A nanobody against 5-carboxymethyl-2-hydroxymuconate isomerase

The nanobody covers two helices and their adjoining loops on a gammaproteobacterial 5-carboxymethyl-2-hydroxymuconate isomerase. One side of this surface is made of small residues and accessible backbone, while the other is rich in charged side chains.

The target sequence, which may be a single domain, is MPHCIIEYSEGLEASTAPADLINAVFQGALSSGLFTEPDIKTRALCYKHYQTGSKQQEFVHVTLKILSGRTIEQRSDLSEAVLKGLQVIELSDVSLTVEVCNMEKYSYAKAVQ

The starting nanobody, a 118-residue VHH, is QVQLVESGGGLVQAGGSLRLSCAASRSDIEFLRMGWYRQAPGKQRELVADIYYGGLTFYADSVKGRFTIARDNAKNTAYLQMNSLKPEDTAVYYCNAREKFRSRDELWGQGTQVTVSS

In silico complex, binder last:
Amino acid sequence: MPHCIIEYSEGLEASTAPADLINAVFQGALSSGLFTEPDIKTRALCYKHYQTGSKQQEFVHVTLKILSGRTIEQRSDLSEAVLKGLQVIELSDVSLTVEVCNMEKYSYAKAVQ
Amino acid sequence: QVQLVESGGGLVQAGGSLRLSCAASRSDIEFLRMGWYRQAPGKQRELVADIYYGGLTFYADSVKGRFTIARDNAKNTAYLQMNSLKPEDTAVYYCNAREKFRSRDELWGQGTQVTVSS
């Protein structure tokens, strides 16, 4: 059950719609082959206040929270696919980062209504 | 061992079209990514296009709008449709693939020559 959490700097909105980031990450996660389409939950949070080095470089950071039990190779495939999805947007002068975090399966609960 | 076999290269006039195919020698292997690189004489090998298992595609700027990559996961085959070919597209085209859930090795085809005459 992947929760795809996008954090991005407000300055990026001058050239990119947040919906495009969300779609890019969603397509990347789908393209990894690890998940069925309805299970992918993607959202974005804008950071108004940030610093990235001495010059204000824009950023996109994606955290992919997935249930534990996948191998390092599966997680590596996932982060590669999501990073590639972001690169399709052709963002310029931006830091793009993706990490995969395990969620503990024993404390995760889900219901669909 | 899995082998990638390219076909569809050849000589074509500028403005013409070619369709490259890359087939894997085994049907029981899934690839995260399949794609095409090219190398012209005296130049470095460059990515042309790739396509991920779930359909995500990427194109080099020099081929956008002219080339289309597709894959048939059931046949372990990738296709590169090359339209509006230019002399600068002349190169050896190499199929490349990476197996899902085994990230250590990339597979390469032997290459197929594409020559675009003016």

Numbering runs sequentially along each chain and follows no antibody scheme. All structures and binding changes here come from computational prediction, and none has been measured.

At the start, the nanobody's CDR2 lies across target S31 and K84, while CDR1 and CDR3 reach the acidic target residues D77 and E80. Every change is made in the nanobody, and each variant is compared with its parent, the best design so far.

F58Q/F101Q is predicted to bind more loosely than the parent. In the parent, F58 of CDR2 rests against target K84, and F101 of CDR3 against target L34 and Q74. The variant cannot be placed reliably on the target. Losing the rings' nonpolar surface may matter, but the two changes cannot be separated.

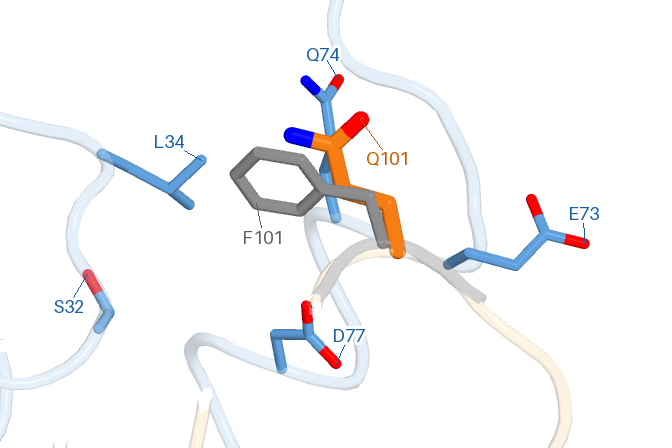
F101Q beside target L34, Q74 and D77, with the old side chain gray, the new one orange and target residues blue. Dashes in these pictures mark polar contacts in a single prediction; a bond that most other predictions lack is treated as absent in the text.

For L32V/G55V, predicted affinity is lower than the parent's. L32 in CDR1 lies against target S32 and D77, and G55 in CDR2 grazes target S31. No dependable complex emerges. Valine could be too short at 32 or too bulky for the turn at 55.

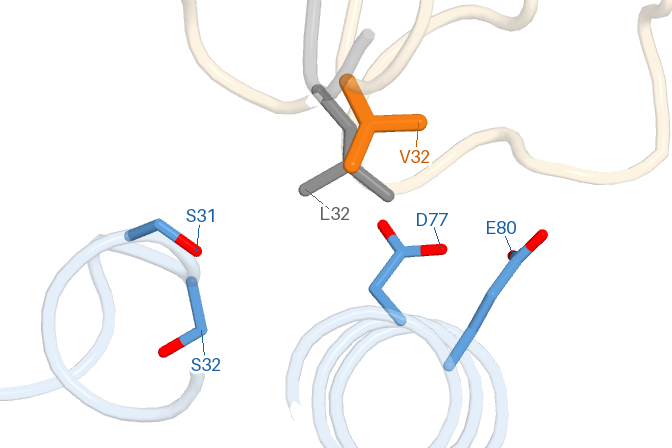
L32V with target S31, S32, D77 and E80.

It would seem that F101Y leaves predicted affinity where it was. Like phenylalanine, the tyrosine sits against target L34 and Q74 and hydrogen bonds to D77 through its backbone. The added hydroxyl finds no steady partner here, and the parent stays.

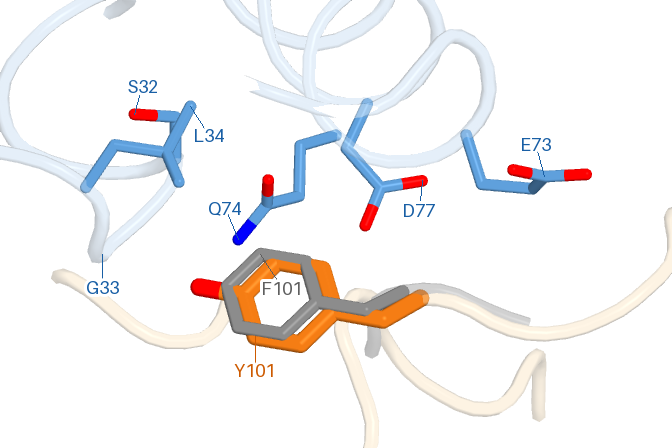
F101Y among target S32, G33, L34, Q74 and D77.

G55Y/F58E is expected to be a looser binder than the parent. It puts a large ring where glycine skims target S31, and an acid where phenylalanine leans on target K84. Glutamate might in principle pair with that lysine, but the model settles on no clear arrangement, and either change could be responsible.

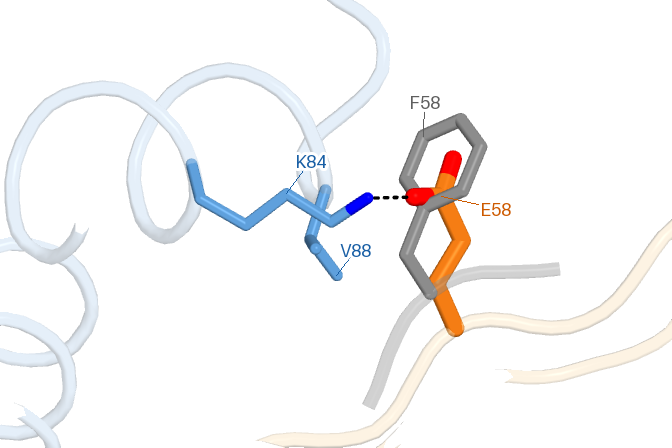
F58E near target K84 and V88.

With R104K, computed affinity is similar to the parent's. The CDR3 arginine has no lasting contact with the target, whereas lysine hydrogen bonds to target S76, and the nanobody's F101 now also rests on target D77. These additions bring no clear gain, so the change is not kept.

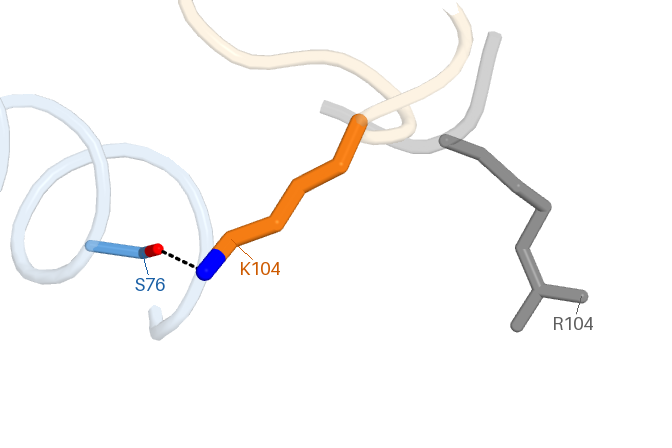
R104K beside target S76.

R33F/F58S appears to raise predicted affinity. In CDR1, R33 gives up a salt bridge with target E80 for a ring that only brushes it. At 58, serine replaces nonpolar contact with a hydrogen bond to target K84, plausibly a good match for the lysine's charged tip. Meanwhile nanobody F101 gains contact with target D77, and Y52 stops leaning on E80. Neither change can be credited alone, and both pass into the new parent.

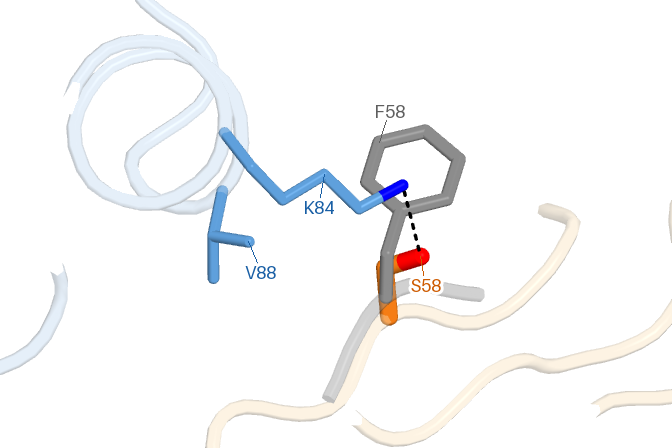
F58S near target K84 and V88.

R104K, on this new parent, is predicted to bind more tightly. Where arginine holds nothing steadily, lysine hydrogen bonds to target S76 and now forms a salt bridge with E80, although nanobody Y52 loses its hydrogen bond to that glutamate. The earlier R104K variant lacked this bridge, so removing R33 may have freed E80 for another positive partner. K104 is carried forward.

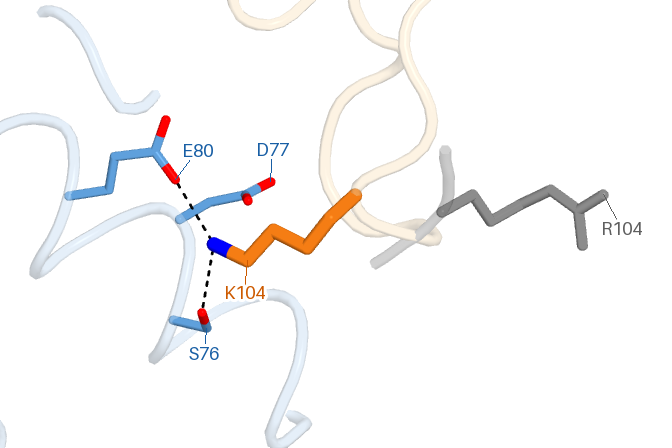
R104K with target S76, D77 and E80.

For L32N/R102H, predicted affinity falls far below the parent's. Asparagine makes position 32 polar where leucine fits against target S32 and D77. Histidine removes most of the positive charge from a CDR3 position that lightly touches target E73 and D77. Either loss could hurt, and there is no trustworthy complex to tell them apart.

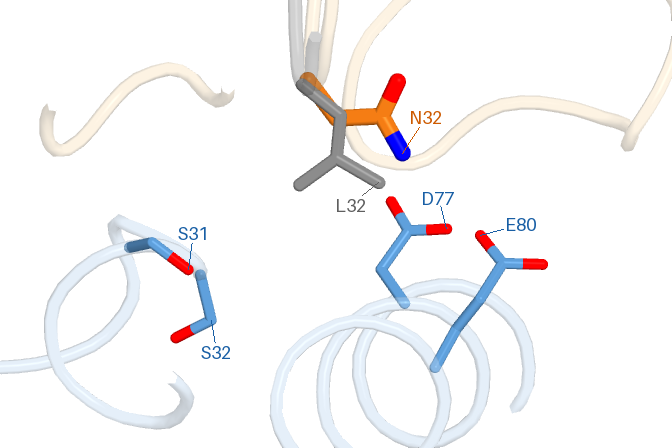
L32N with target S31, S32, D77 and E80.

It would seem that Y52F/G54Q leaves predicted affinity much lower. In the parent, Y52 lies on target A81 and K84, and G54 passes close to target L30 and S31. The variant has no well-defined binding position. Glutamine may crowd the CDR2 turn, though the missing tyrosine hydroxyl could also contribute.

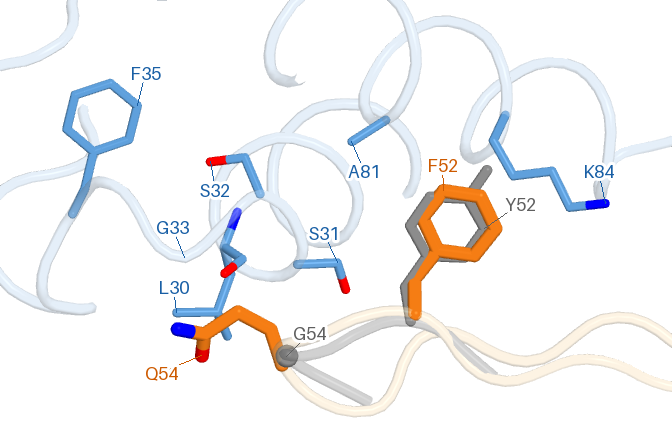
Y52F/G54Q laid onto the earlier design's pose, with target L30, S31, A81 and K84.

I29V/F101Y is modelled as a tighter binder than the parent. Position 29 in CDR1 stays clear of the target with either residue. Y101 keeps the contacts with target L34, Q74 and D77 and adds hydrogen bonds to the backbone of target S32, G33 and L34. These bonds are an attractive explanation, but F101Y alone made no difference earlier, so I29V or the intervening changes may help position the ring. Both changes are kept.

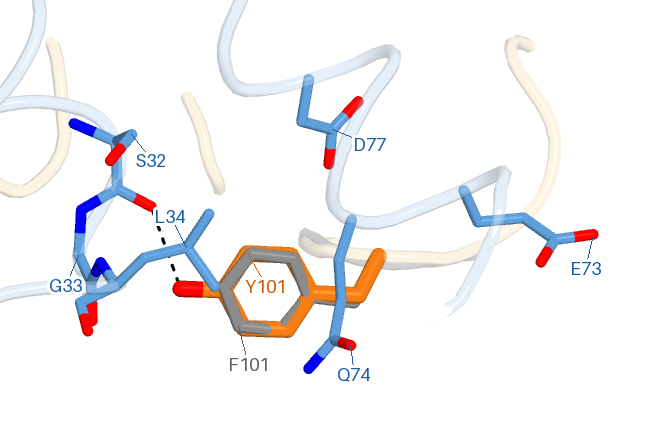
F101Y with target S32, G33, L34, Q74 and D77.

With D50P, computed affinity is far lower than the parent's. D50, at the base of CDR2, forms a salt bridge with target K84, and without it the model finds no convincing complex. Proline both removes the charge and can distort a strand, so the loss may reflect shape as well as electrostatics.

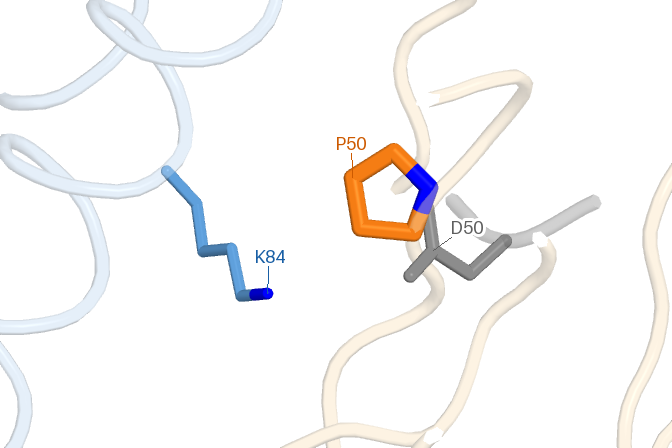
D50P beside target K84.

Y52W/K100L appears to lower predicted affinity sharply. Y52 now nestles among target S31, A81 and K84, while K100 in CDR3 only skirts target G33 and D77. The variant's placement is uncertain. A larger ring may fit poorly, or the lysine's charge may be useful near the acidic helix.

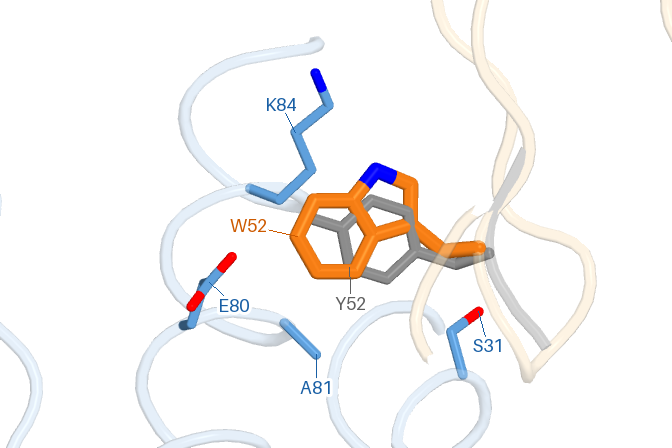
Y52W on the variant laid onto the earlier design's pose, with target S31, E80, A81 and K84.

L32Y is predicted to bind far more loosely than the parent. Leucine's contacts with target S32 and D77 give way to no reliable complex at all, and this time the position is changed alone. Together with the valine and asparagine variants, this suggests a space suited to leucine's size and nonpolar shape.

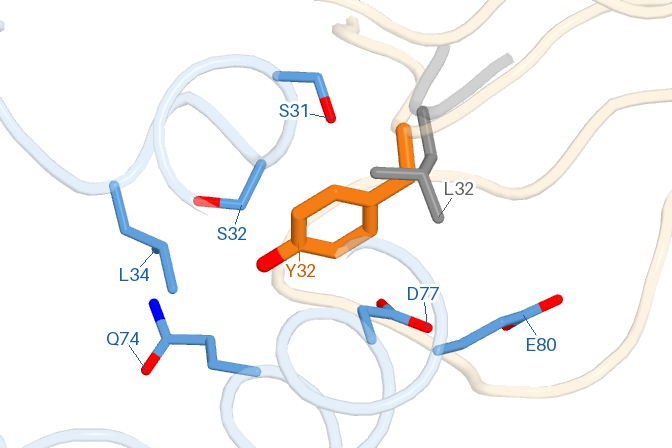
L32Y among target S32, L34, Q74, D77 and E80.

For E99L, predicted affinity is lower than the parent's. Glutamate and leucine at this CDR3 position both make only glancing contact with target D77, so the contacts do not explain the drop. The glutamate may help shape its own loop.

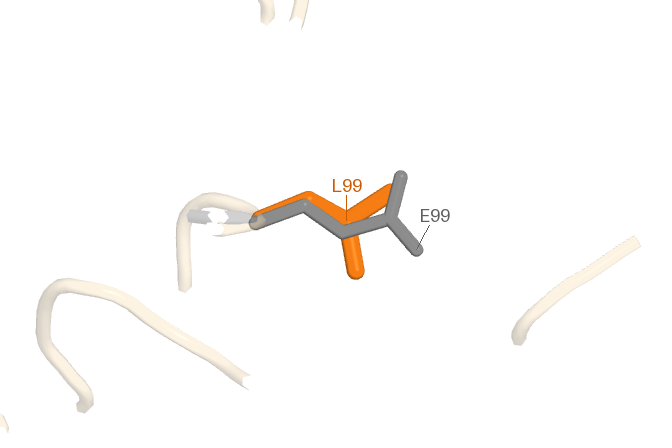
E99L, with no target residue close enough to be drawn.

It would seem that Y52W/E99L also leaves predicted affinity lower. Tryptophan keeps contact with target A81 and K84 but trades S31 for E80. L99 drifts off the target, and nanobody R98 loses its salt bridge with target D77. Tryptophan can thus be accommodated in a modelled complex, but since E99L is unfavorable by itself, the ring's own effect remains unclear.

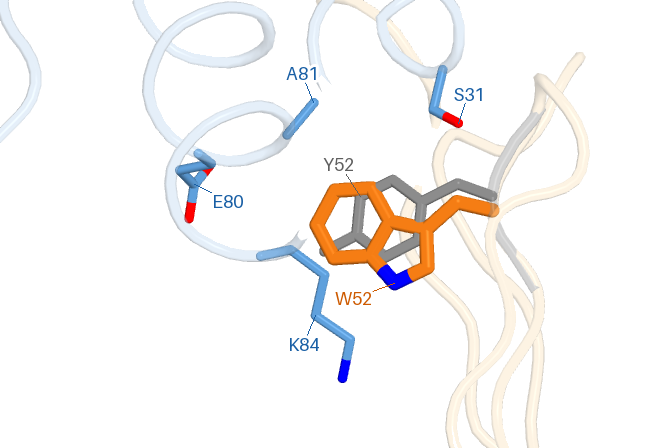
Y52W with target S31, E80, A81 and K84.

K104Y is expected to bind much more loosely than the parent. Tyrosine makes no steady contact, so the hydrogen bond to target S76 and the salt bridge with E80 both disappear. Nanobody Y101 also loses its bonds to the backbone of target S32 and L34, suggesting that the lysine helps hold CDR3 in place.

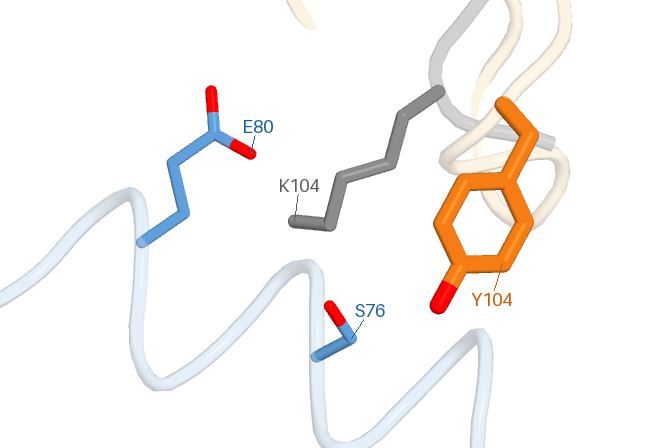
K104Y beside target S76 and E80.

The best design overall carries I29V/R33F/F58S/F101Y/R104K. It is predicted to bind far better than the starting nanobody, although its modelled interface is only moderately confident.

Its sequence is QVQLVESGGGLVQAGGSLRLSCAASRSDVEFLFMGWYRQAPGKQRELVADIYYGGLTSYADSVKGRFTIARDNAKNTAYLQMNSLKPEDTAVYYCNAREKYRSKDELWGQGTQVTVSS

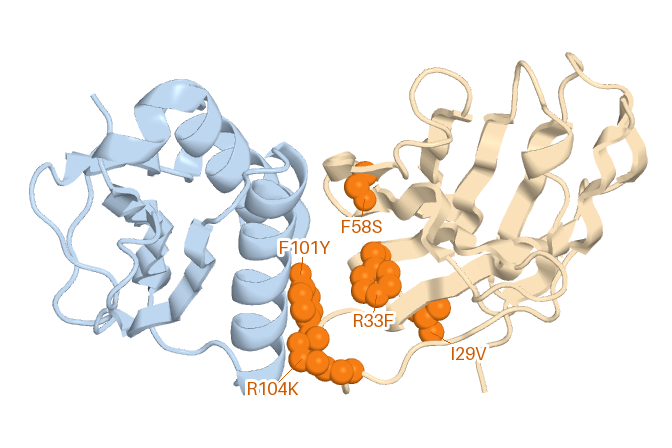
The whole final complex, with the target pale blue, the nanobody pale orange and the side chains that differ from the start as orange spheres.

The predictions favor a binder that answers the charges on the target's longer helix. Nanobody R98 pairs with target D77 and E80, and a lysine at 104 reaches S76 and E80, a gain seen in the design carrying F33 and S58. Target K84 is met by an acid at 50, a small hydrogen-bonding side chain at 58, and the nonpolar surfaces of Y52 and L56. At the edge, framework K64 pairs with target E90.

Along target S31 to L34, the predictions favor close fit and backbone hydrogen bonds. Nanobody G54 and L56 bond to S31 through their backbones, leucine at 32 fits between target S32 and D77, and tyrosine at 101, accompanied by V29, offers both a ring and a hydroxyl. The clearest things to avoid are tyrosine at 32 or 104, proline at 50 and leucine at 99. The glycines at 54 and 55 and the tyrosine at 52 also look best left alone, though their replacements appear only alongside other changes.